# Tuning a minibinder against TFIIH subunit 4

The surface covered by this binder was a stretch of beta sheet, flanked by helices and loops, on general transcription factor IIH subunit 4 from Aphanomyces astaci. The first strand of the 63-residue minibinder lay alongside a target strand, joined to it by backbone hydrogen bonds. All structures and changes in binding here came from computation, and none was measured.

Target sequence, possibly a single domain: MTMSQGLDHLHRPSKSPHLPPPTAADAHLLIVVETNFKVYAYTQSSLHIAMLSVFVDIVARLPNLAVGFLTRESIRSALSNGISAEQIYDFLMQHAHPKMLGNSPVIPENIADQLYLWQRERNRIKFDAGELVDGFVTTEDFDVVLKFAQDVGVMLWYDSIHLRLVVTKAGGERVRDFIKNH

Starting binder: HFKRIFAVIFRDEDDKIRLIVYPEKDKDGNIKYVVFLLDDDGVLVDEVEIDNLDDLIEFLEEQ

Computed backbone of the complex, before any changes:
């Protein structure tokens, strides 16, 4: 199930209660973020709406209110444009509507957690231990060891020009044993 | 006689190897870090030497 399917009947936007109205040409922006990933952005500025569109999937726009959602796809798009989960979090904090300032934390924990999880999902860098095997004197010796490493499934990378081979961690010991035993 | 050197292999989202990192000593005995940068086909496109661990960590975070 996607979060968007339960929200087909978007509620009528509510006016921001008890806040001073922004002055003409004021770039005032106040944001409410709900635990269901819905975002209410109180602003009259088309610039603010454009900025929000970078990481929010805007679904309704009124002169003084934009409504949208933080979604996997909208956050993935922001990350692709070089905007981090931390920058999004800081933006939400900077523009948090006063009604949210009484909460602890101000931005719901599940929202913050999800932003960072989506970033990790996108920018997941996997690393593994391995061994560089170097110092081969002849191409013939290199080719024999390379063939062995490929046959047993431990070869990760090779460079036939410089006679260098990278194997899995377990592969290093297997290569050593292979060479030792002829 | 061949050598075996501990290495760290970094993969992208598609499980392709992009970086291979291993330590080496310079002539003064200082530990440096060599980074192999690989293209989509696994071909070495650059070899970068990094002088210390802190700079290596910064380099890796930029990738």
């Amino acid at each position: 199930m996607t979060m968007s399917q339960g929200l087909d009947h978007l509620h009528r936007p509510s006016k921001s209660p008890h806040l001073p109205p922004p002055t003409a040409a004021d770039a005032h922006l106040l944001i409410v973020v709900e635990t269901n990933f819905k975002v209410y952005a109180y602003t009259q500025s088309s610039l603010h709406i454009a900025m929000l569109s970078v990481f929010v999937d805007i679904v309704a726009r009124l002169p003084n209110l934009a409504v949208g959602f933080l979604t996997r796809e909208s956050i993935r798009s922001a990350l692709s444009n070089g905007i981090s989960a931390e920058q999004i979090y800081d933006f939400l904090m900077q523009h948090a509507h006063p009604k949210m300032l009484g909460n602890s934390p101000v931005i719901p924990e599940n929202i913050a957690d999800q932003l960072y999880l989506w970033q990790r999902e996108r920018n997941r860098i996997k690393f593994d231990a391995g061994e560089l095997v170097d110092g081969f004197v002849t191409t013939e010796d290199f080719d024999v060891v390379l063939k062995f490493a490929q046959d047993v499934g431990v070869m990760l990378w090779y460079d036939s020009i410089h006679l260098r081979l990278v194997v899995t961690k377990a592969g290093g010991e297997r290569v050593r044993d292979f060479i030792k035993n002829h | 006689h061949f050598k075996r050197i501990f290495a760290v292999i970094f993969r992208d989202e598609d499980d392709k190897i992009r970086l291979i990192v291993y330590p080496e000593k310079d002539k003064d005995g200082n530990i440096k870090y060599v980074v192999f940068l690989l293209d989509d086909d696994g071909v070495l496109v650059d070899e970068v030497e990094i002088d210390n661990l802190d700079d290596l960590i910064e380099f890796l975070e930029e990738q």

Each round was built on the baseline, the best design up to that point, and compared with it. Residues numbered above 63 belong to the target, and the others belong to the binder unless I say otherwise.

## Round 1

We began with p.Phe2Leu + p.Phe10Val. Phe2, in a loop, rested against Val133 and Ile179, while Phe10, on the first strand, lay against Ile125 and Phe127.

The pair was predicted to bind more tightly and became the baseline. Leu2 kept Ile179 and exchanged Val133 for Gly135 and Phe136, while Val10 kept both neighbours. Smaller hydrophobic side chains may have fitted better, though neither was tested alone.

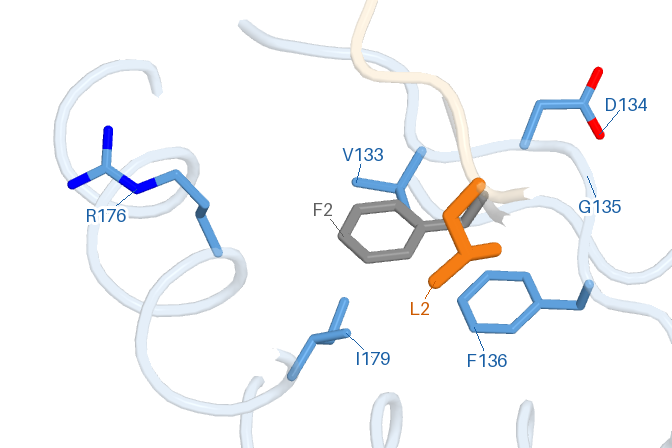
Here p.Phe2Leu is shown near Val133, Phe136 and Ile179, with the old side chain gray, the new one orange and target residues blue. Here and below, any dashes link polar atoms that lie close in one sampled model; the text goes by what most predictions agree on, which may be fewer bonds.

## Round 2

Next came p.Ile9Tyr + p.Arg11Trp, on the first strand. Ile9 packed against Asp128 and Leu156, and Arg11 formed a salt bridge with Asp128. Their backbones bonded to Asp128 and Lys126, respectively.

The predicted effect was strongly negative. Both aromatics only grazed the target, the binder shifted, and even Lys3 lost its backbone bond to Asp134. The bulky rings probably disrupted the strand pairing.

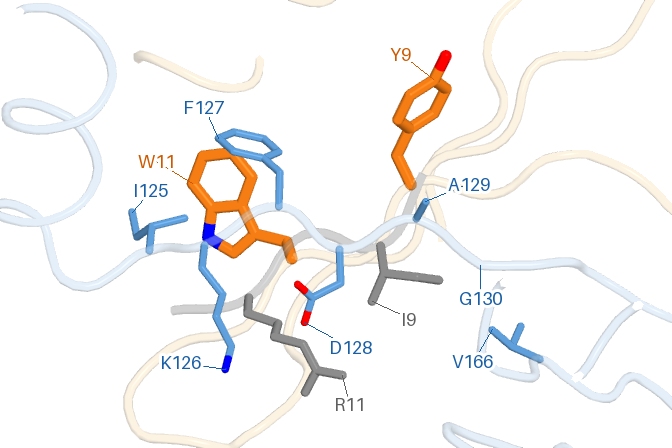
The substitutions p.Ile9Tyr + p.Arg11Trp appear beside Lys126, Asp128 and Val166.

## Round 3

In p.Leu2Asn + p.Val8Ile + p.Ile17Thr, the old residues touched three sites: Leu2 met Gly135, Phe136 and Ile179, Val8 met Phe127, and loop residue Ile17 met Leu156.

This design underperformed badly in silico. Asn2 bonded to the Asp134 backbone but gave up Gly135 and Ile179, Ile8 retained Phe127, and Thr17 drew back from Leu156. Lost hydrophobic packing at position 2 was one plausible cause.

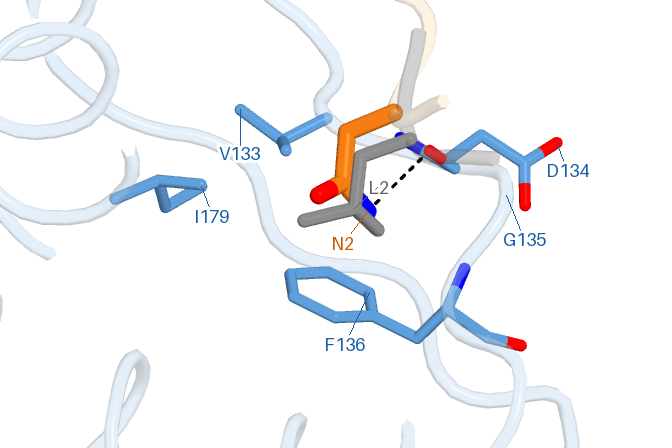
Position 2 carries p.Leu2Asn, with Asp134, Phe136 and Ile179 nearby.

## Round 4

The substitution p.Arg4Phe came alone. Arg4, on the first strand, made a salt bridge with Glu131 and a hydrogen bond to the Gly172 backbone, but also pressed against positively charged Arg176.

Tighter binding was predicted, and Phe4 joined the baseline. Its ring settled against Val133, Val175 and Arg176. Covering nonpolar surface and relieving charge repulsion apparently outweighed the lost polar bonds.

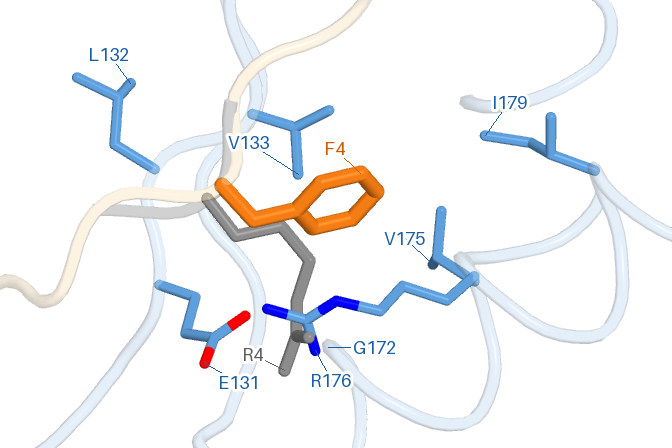
Val133, Val175 and Arg176 surround p.Arg4Phe.

## Round 5

Then came p.Ile5Trp + p.Val10Trp. Ile5 met Leu132 through both backbone and side chain, and Val10 touched Ile125 and Phe127.

The variant was predicted to bind more weakly. Trp5 preserved its contacts, but Trp10 lost Phe127, as did Leu60 in the binder's helix. The large ring at position 10 may have crowded that patch.

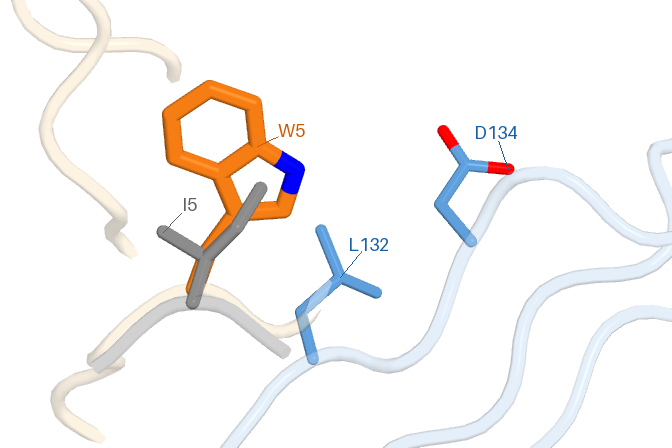
This view places p.Ile5Trp beside Leu132 and Asp134.

## Round 6

With p.Phe4Glu + p.Phe6Trp, two first-strand rings were replaced. Phe4 had covered Val133, Val175 and Arg176, and Phe6 had leaned on Ala129.

Predicted binding was much weaker. Glu4 gained a salt bridge to Arg176 but lost Val175 and sat near negative Glu131, while Trp6 merely brushed Gly130. With opposite charges flanking position 4, either sign probably met some repulsion.

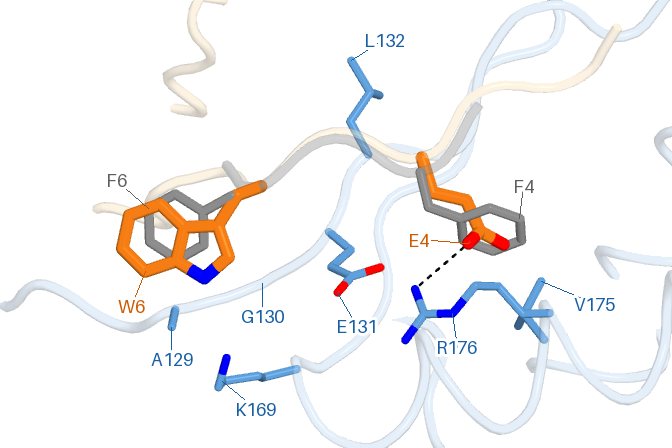
Ala129, Glu131 and Arg176 frame p.Phe4Glu + p.Phe6Trp.

## Round 7

The pair p.Phe4Asn + p.Val10Phe altered the residues facing Val133, Val175 and Arg176 at one end of the strand, and Ile125 and Phe127 at the other.

It underperformed in silico. Asn4 hydrogen-bonded to Glu131 but left both valines. Phe10 kept its neighbours, yet Leu60 again lost Phe127. Either loss of packing could have mattered.

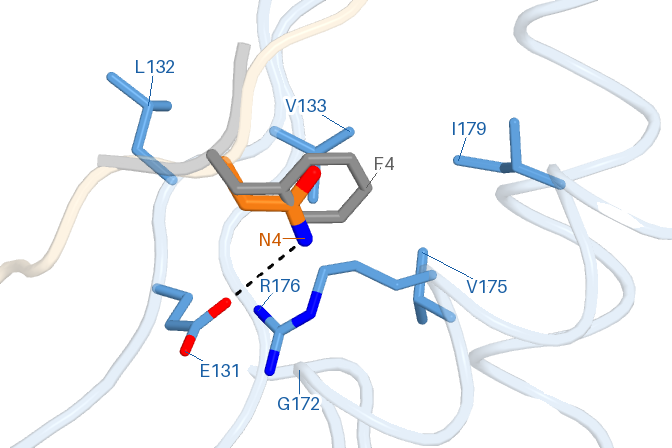
Here p.Phe4Asn is drawn with Glu131, Val133 and Arg176.

## Round 8

On its own, p.Phe6Lys replaced the ring resting on Ala129.

Predicted binding was essentially unchanged, so the baseline stayed. Lys6 only skimmed Gly130 and Glu131, suggesting that the ring had contributed little.

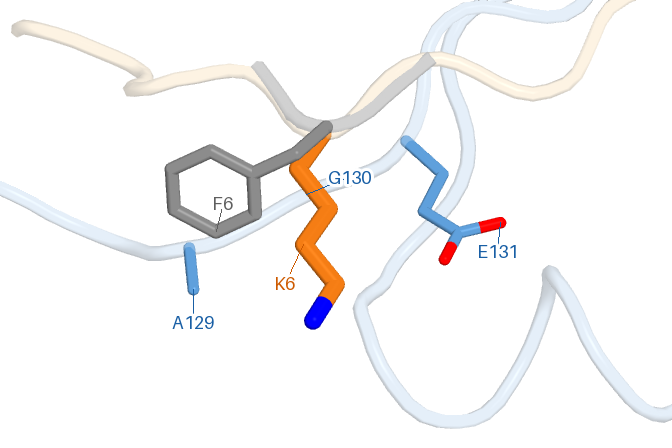
The substitution p.Phe6Lys lies beside Ala129, Gly130 and Glu131.

## Round 9

We moved off the first strand with p.Asp15Ile + p.Leu60Asn. Loop residue Asp15 formed a salt bridge with Lys126, and Leu60 packed against Phe127.

The predicted effect was negative. Ile15 found no lasting partner, and Asn60 hardly reached Ile125. A charge pair and a hydrophobic contact disappeared together, so their costs could not be separated.

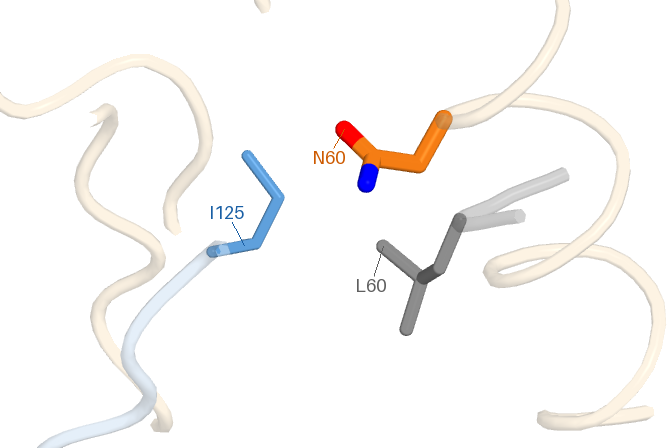
With the old binder overlaid on the new pose, p.Leu60Asn is shown near Ile125.

## Round 10

The combination p.His1Asp + p.Lys3Arg + p.Leu60Ile followed. His1 grazed Asp134 and Gly135, Lys3 bonded to Asp134 through its backbone, and Leu60 touched Phe127.

It outperformed the baseline in silico, and all three substitutions were carried forward. Asp1 remained peripheral, whereas Arg3 added packing and a salt bridge with Asp134. Ile60 reached Ile125, Phe127 and the target's Leu7, although Val10 lost Ile125. The new charge pair and broader helix contact were both plausible contributors.

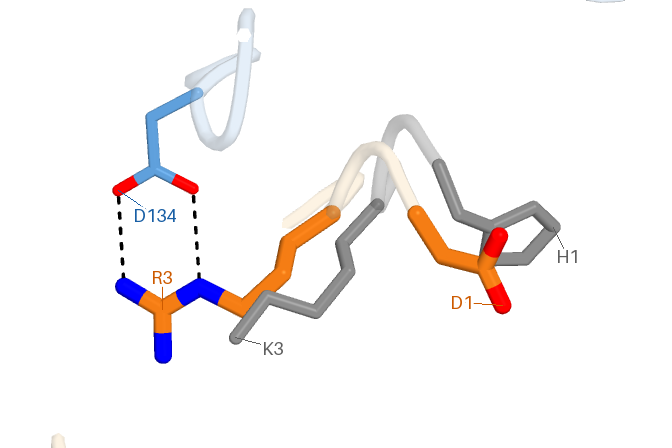
Asp134 is drawn alongside p.Lys3Arg + p.His1Asp.

## Round 11

In p.Ile5Met + p.Phe36Val + p.Glu47Leu, Ile5 had met Leu132, third-strand Phe36 had packed against Trp157 and Arg164, and fourth-strand Glu47 had formed a salt bridge with Arg164.

The design was predicted to bind far more weakly. Met5 kept its contacts, but Val36 retained only Trp157, Leu47 had no stable partner, and Gly42 lost its bond to Trp157. Glu24 picked up Arg164, apparently too little to rescue this loosened flank.

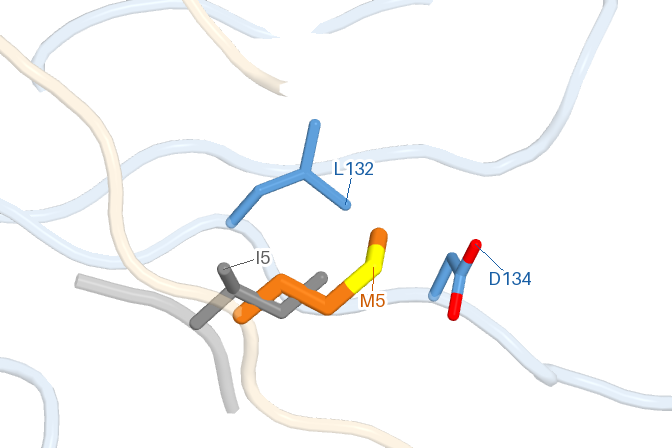
Leu132 and Asp134 accompany p.Ile5Met.

## Round 12

The substitution p.Ile17Val shortened the loop side chain touching Leu156.

The predicted effect was neutral, and Ile17 stayed. Val17 scarcely reached Leu156, so that contact was probably minor.

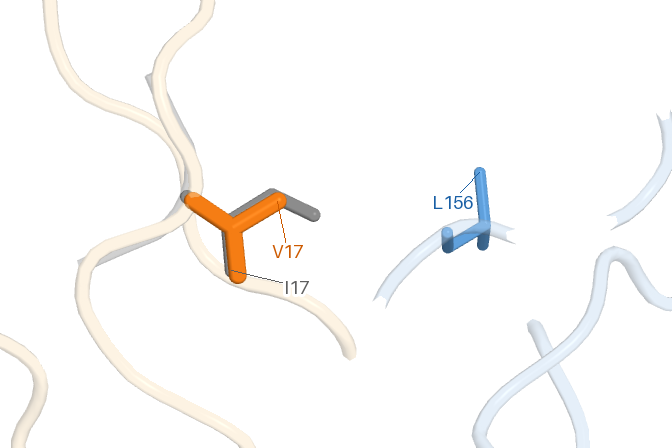
This close-up shows p.Ile17Val and Leu156.

## Round 13

With p.Phe6Ala, we removed a ring that now touched the target's Met3, Ser4 and Ala129.

The variant performed about like the baseline in silico and was not adopted. Ala6 barely met Gly130 and Glu131. As with lysine, the ring seemed dispensable.

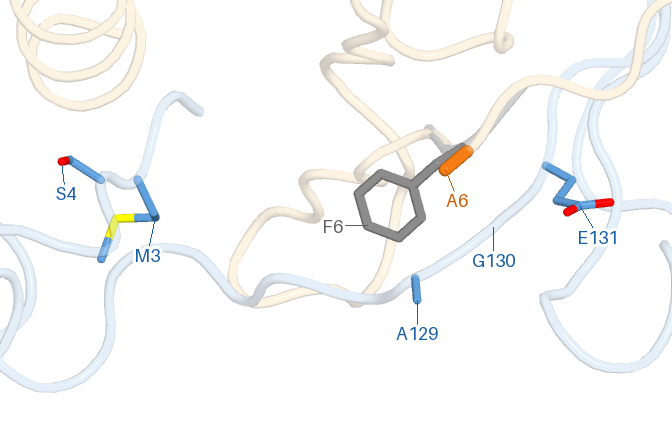
The target's Met3, Ser4 and Ala129 appear around p.Phe6Ala.

## Round 14

Next was p.Val21Met + p.Gly42Tyr. Val21, on the second strand, touched the target's Met3, while the Gly42 loop backbone bonded to Trp157.

Weaker binding was predicted. Met21 left the target's Met3, Tyr42 kept the backbone bond, and Phe6 changed partners. The added bulk may have altered the seating, but the contacts gave no clear explanation.

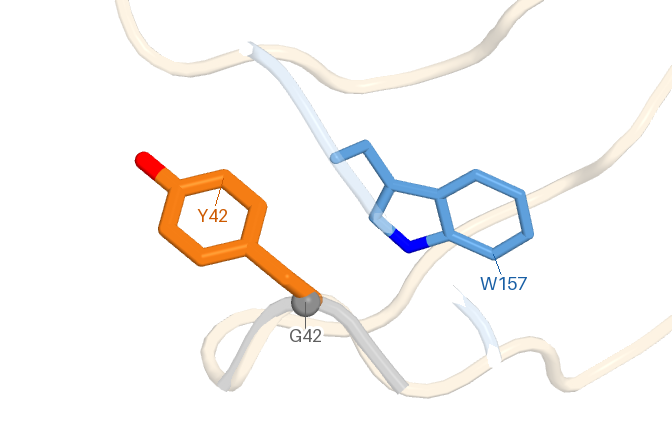
Trp157 is shown with p.Gly42Tyr, the old binder superposed on the new pose.

## Round 15

The set p.Phe4Asp + p.Phe6Thr + p.Arg11His changed the first strand. Phe4 covered Val133, Val175 and Arg176, Phe6 touched the target's Met3, Ser4 and Ala129, and Arg11 paired with Lys126 by backbone and Asp128 by charge.

It underperformed by a wide margin in silico. Asp4 bridged to Arg176 but abandoned both valines and approached Glu131. Thr6 bonded to Glu131 and Lys169, while His11 lost the salt bridge. Given the tolerance of position 6, positions 4 and 11 were likelier causes.

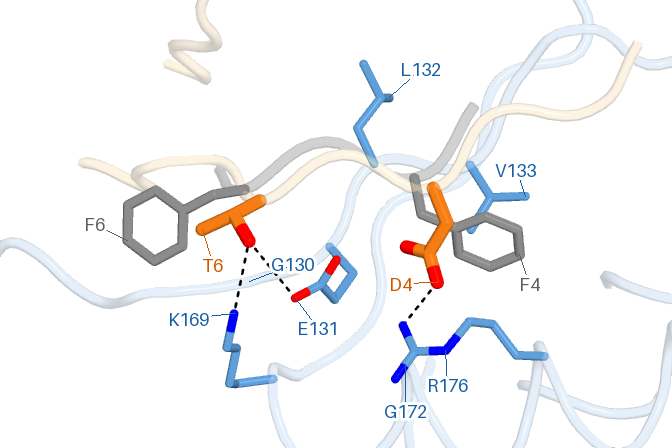
Glu131, Lys169 and Arg176 are drawn with p.Phe4Asp + p.Phe6Thr.

## Round 16

The substitution p.Leu44Ile changed a loop residue that lightly brushed Trp157, Asp159 and Arg164.

Predicted binding hardly moved, and the baseline stood. Ile44 packed against Trp157 while Glu47 lost its salt bridge to Arg164, perhaps an even trade.

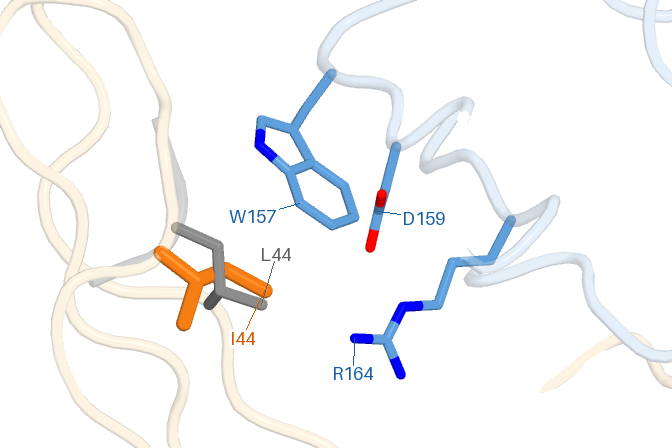
Here p.Leu44Ile sits by Trp157, Asp159 and Arg164.

## Round 17

In p.Ala7Tyr + p.Ile9Leu, Ala7 had touched Glu131 and Ile9 had touched Asp128 and Leu156. Their backbones bonded to Gly130 and Asp128, respectively.

The predicted effect was strongly negative. Both backbone bonds survived, and Tyr7 gained partners including Leu132, Val166 and Val167, while Leu9 packed only against Leu156. The extra contacts may have reflected crowding, though tyrosine was never tested alone.

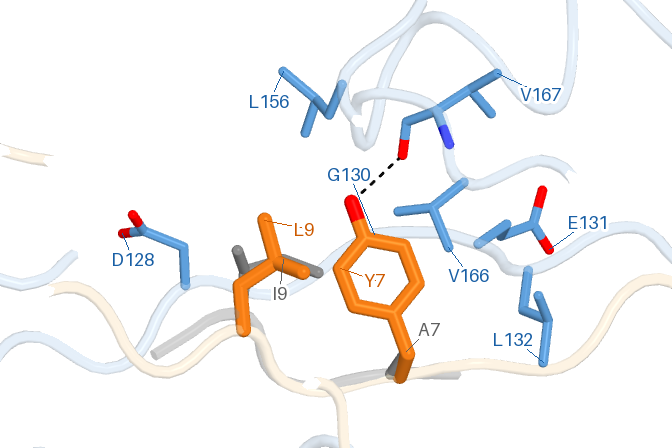
With the old binder overlaid on the new pose, p.Ala7Tyr + p.Ile9Leu appear near Gly130, Leu156 and Val166.

## Round 18

The pair p.Ile5Thr + p.Val10Ala trimmed the residues packed against Leu132 and Phe127.

Binding was predicted to stay about the same, and neither was kept. Thr5 lost its packing but held the backbone bond, and Ala10 still reached Phe127. Neither position seemed to need much bulk.

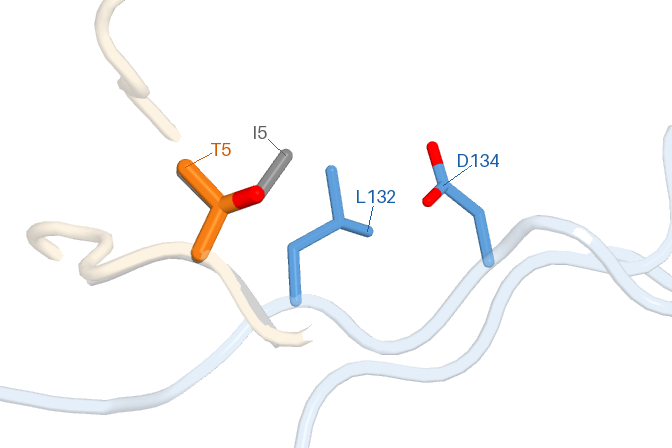
The substitution p.Ile5Thr is shown beside Leu132 and Asp134.

## What this target wants

The best design came from round 10 and carried p.His1Asp + p.Phe2Leu + p.Lys3Arg + p.Arg4Phe + p.Phe10Val + p.Leu60Ile. It was predicted to bind far more tightly than the start, with a confidently modelled interface.

Final binder: DLRFIFAVIVRDEDDKIRLIVYPEKDKDGNIKYVVFLLDDDGVLVDEVEIDNLDDLIEFIEEQ

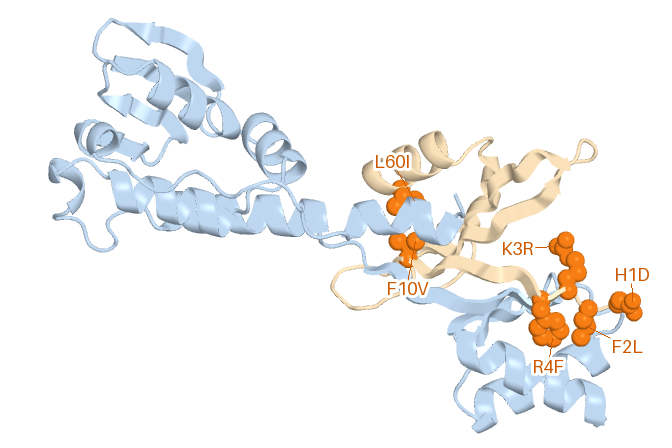
The whole final complex shows the target in pale blue and the binder in pale orange, with side chains changed from the start as orange spheres.

The predictions favored an intact backbone pairing of binder positions 3, 5, 7, 9 and 11 with the target strand from Asp134 to Lys126. The clearest side-chain preference was phenylalanine at position 4, against Val133, Val175 and Arg176.

Evidence from combined substitutions favored leucine at 2, alanine at 7, isoleucine at 9, a small residue at 10 and isoleucine at 60. It also supported arginines at 3 and 11 facing Asp134 and Asp128, aspartate at 15 facing Lys126, and keeping Phe36 and Glu47 on the Trp157 and Arg164 flank. Positions 5, 6, 17 and 44 tolerated some change.

The predictions argued against charged or polar residues at position 4, aromatics at 7 and 9 through 11, and giving up hydrophobic packing to gain a polar bond.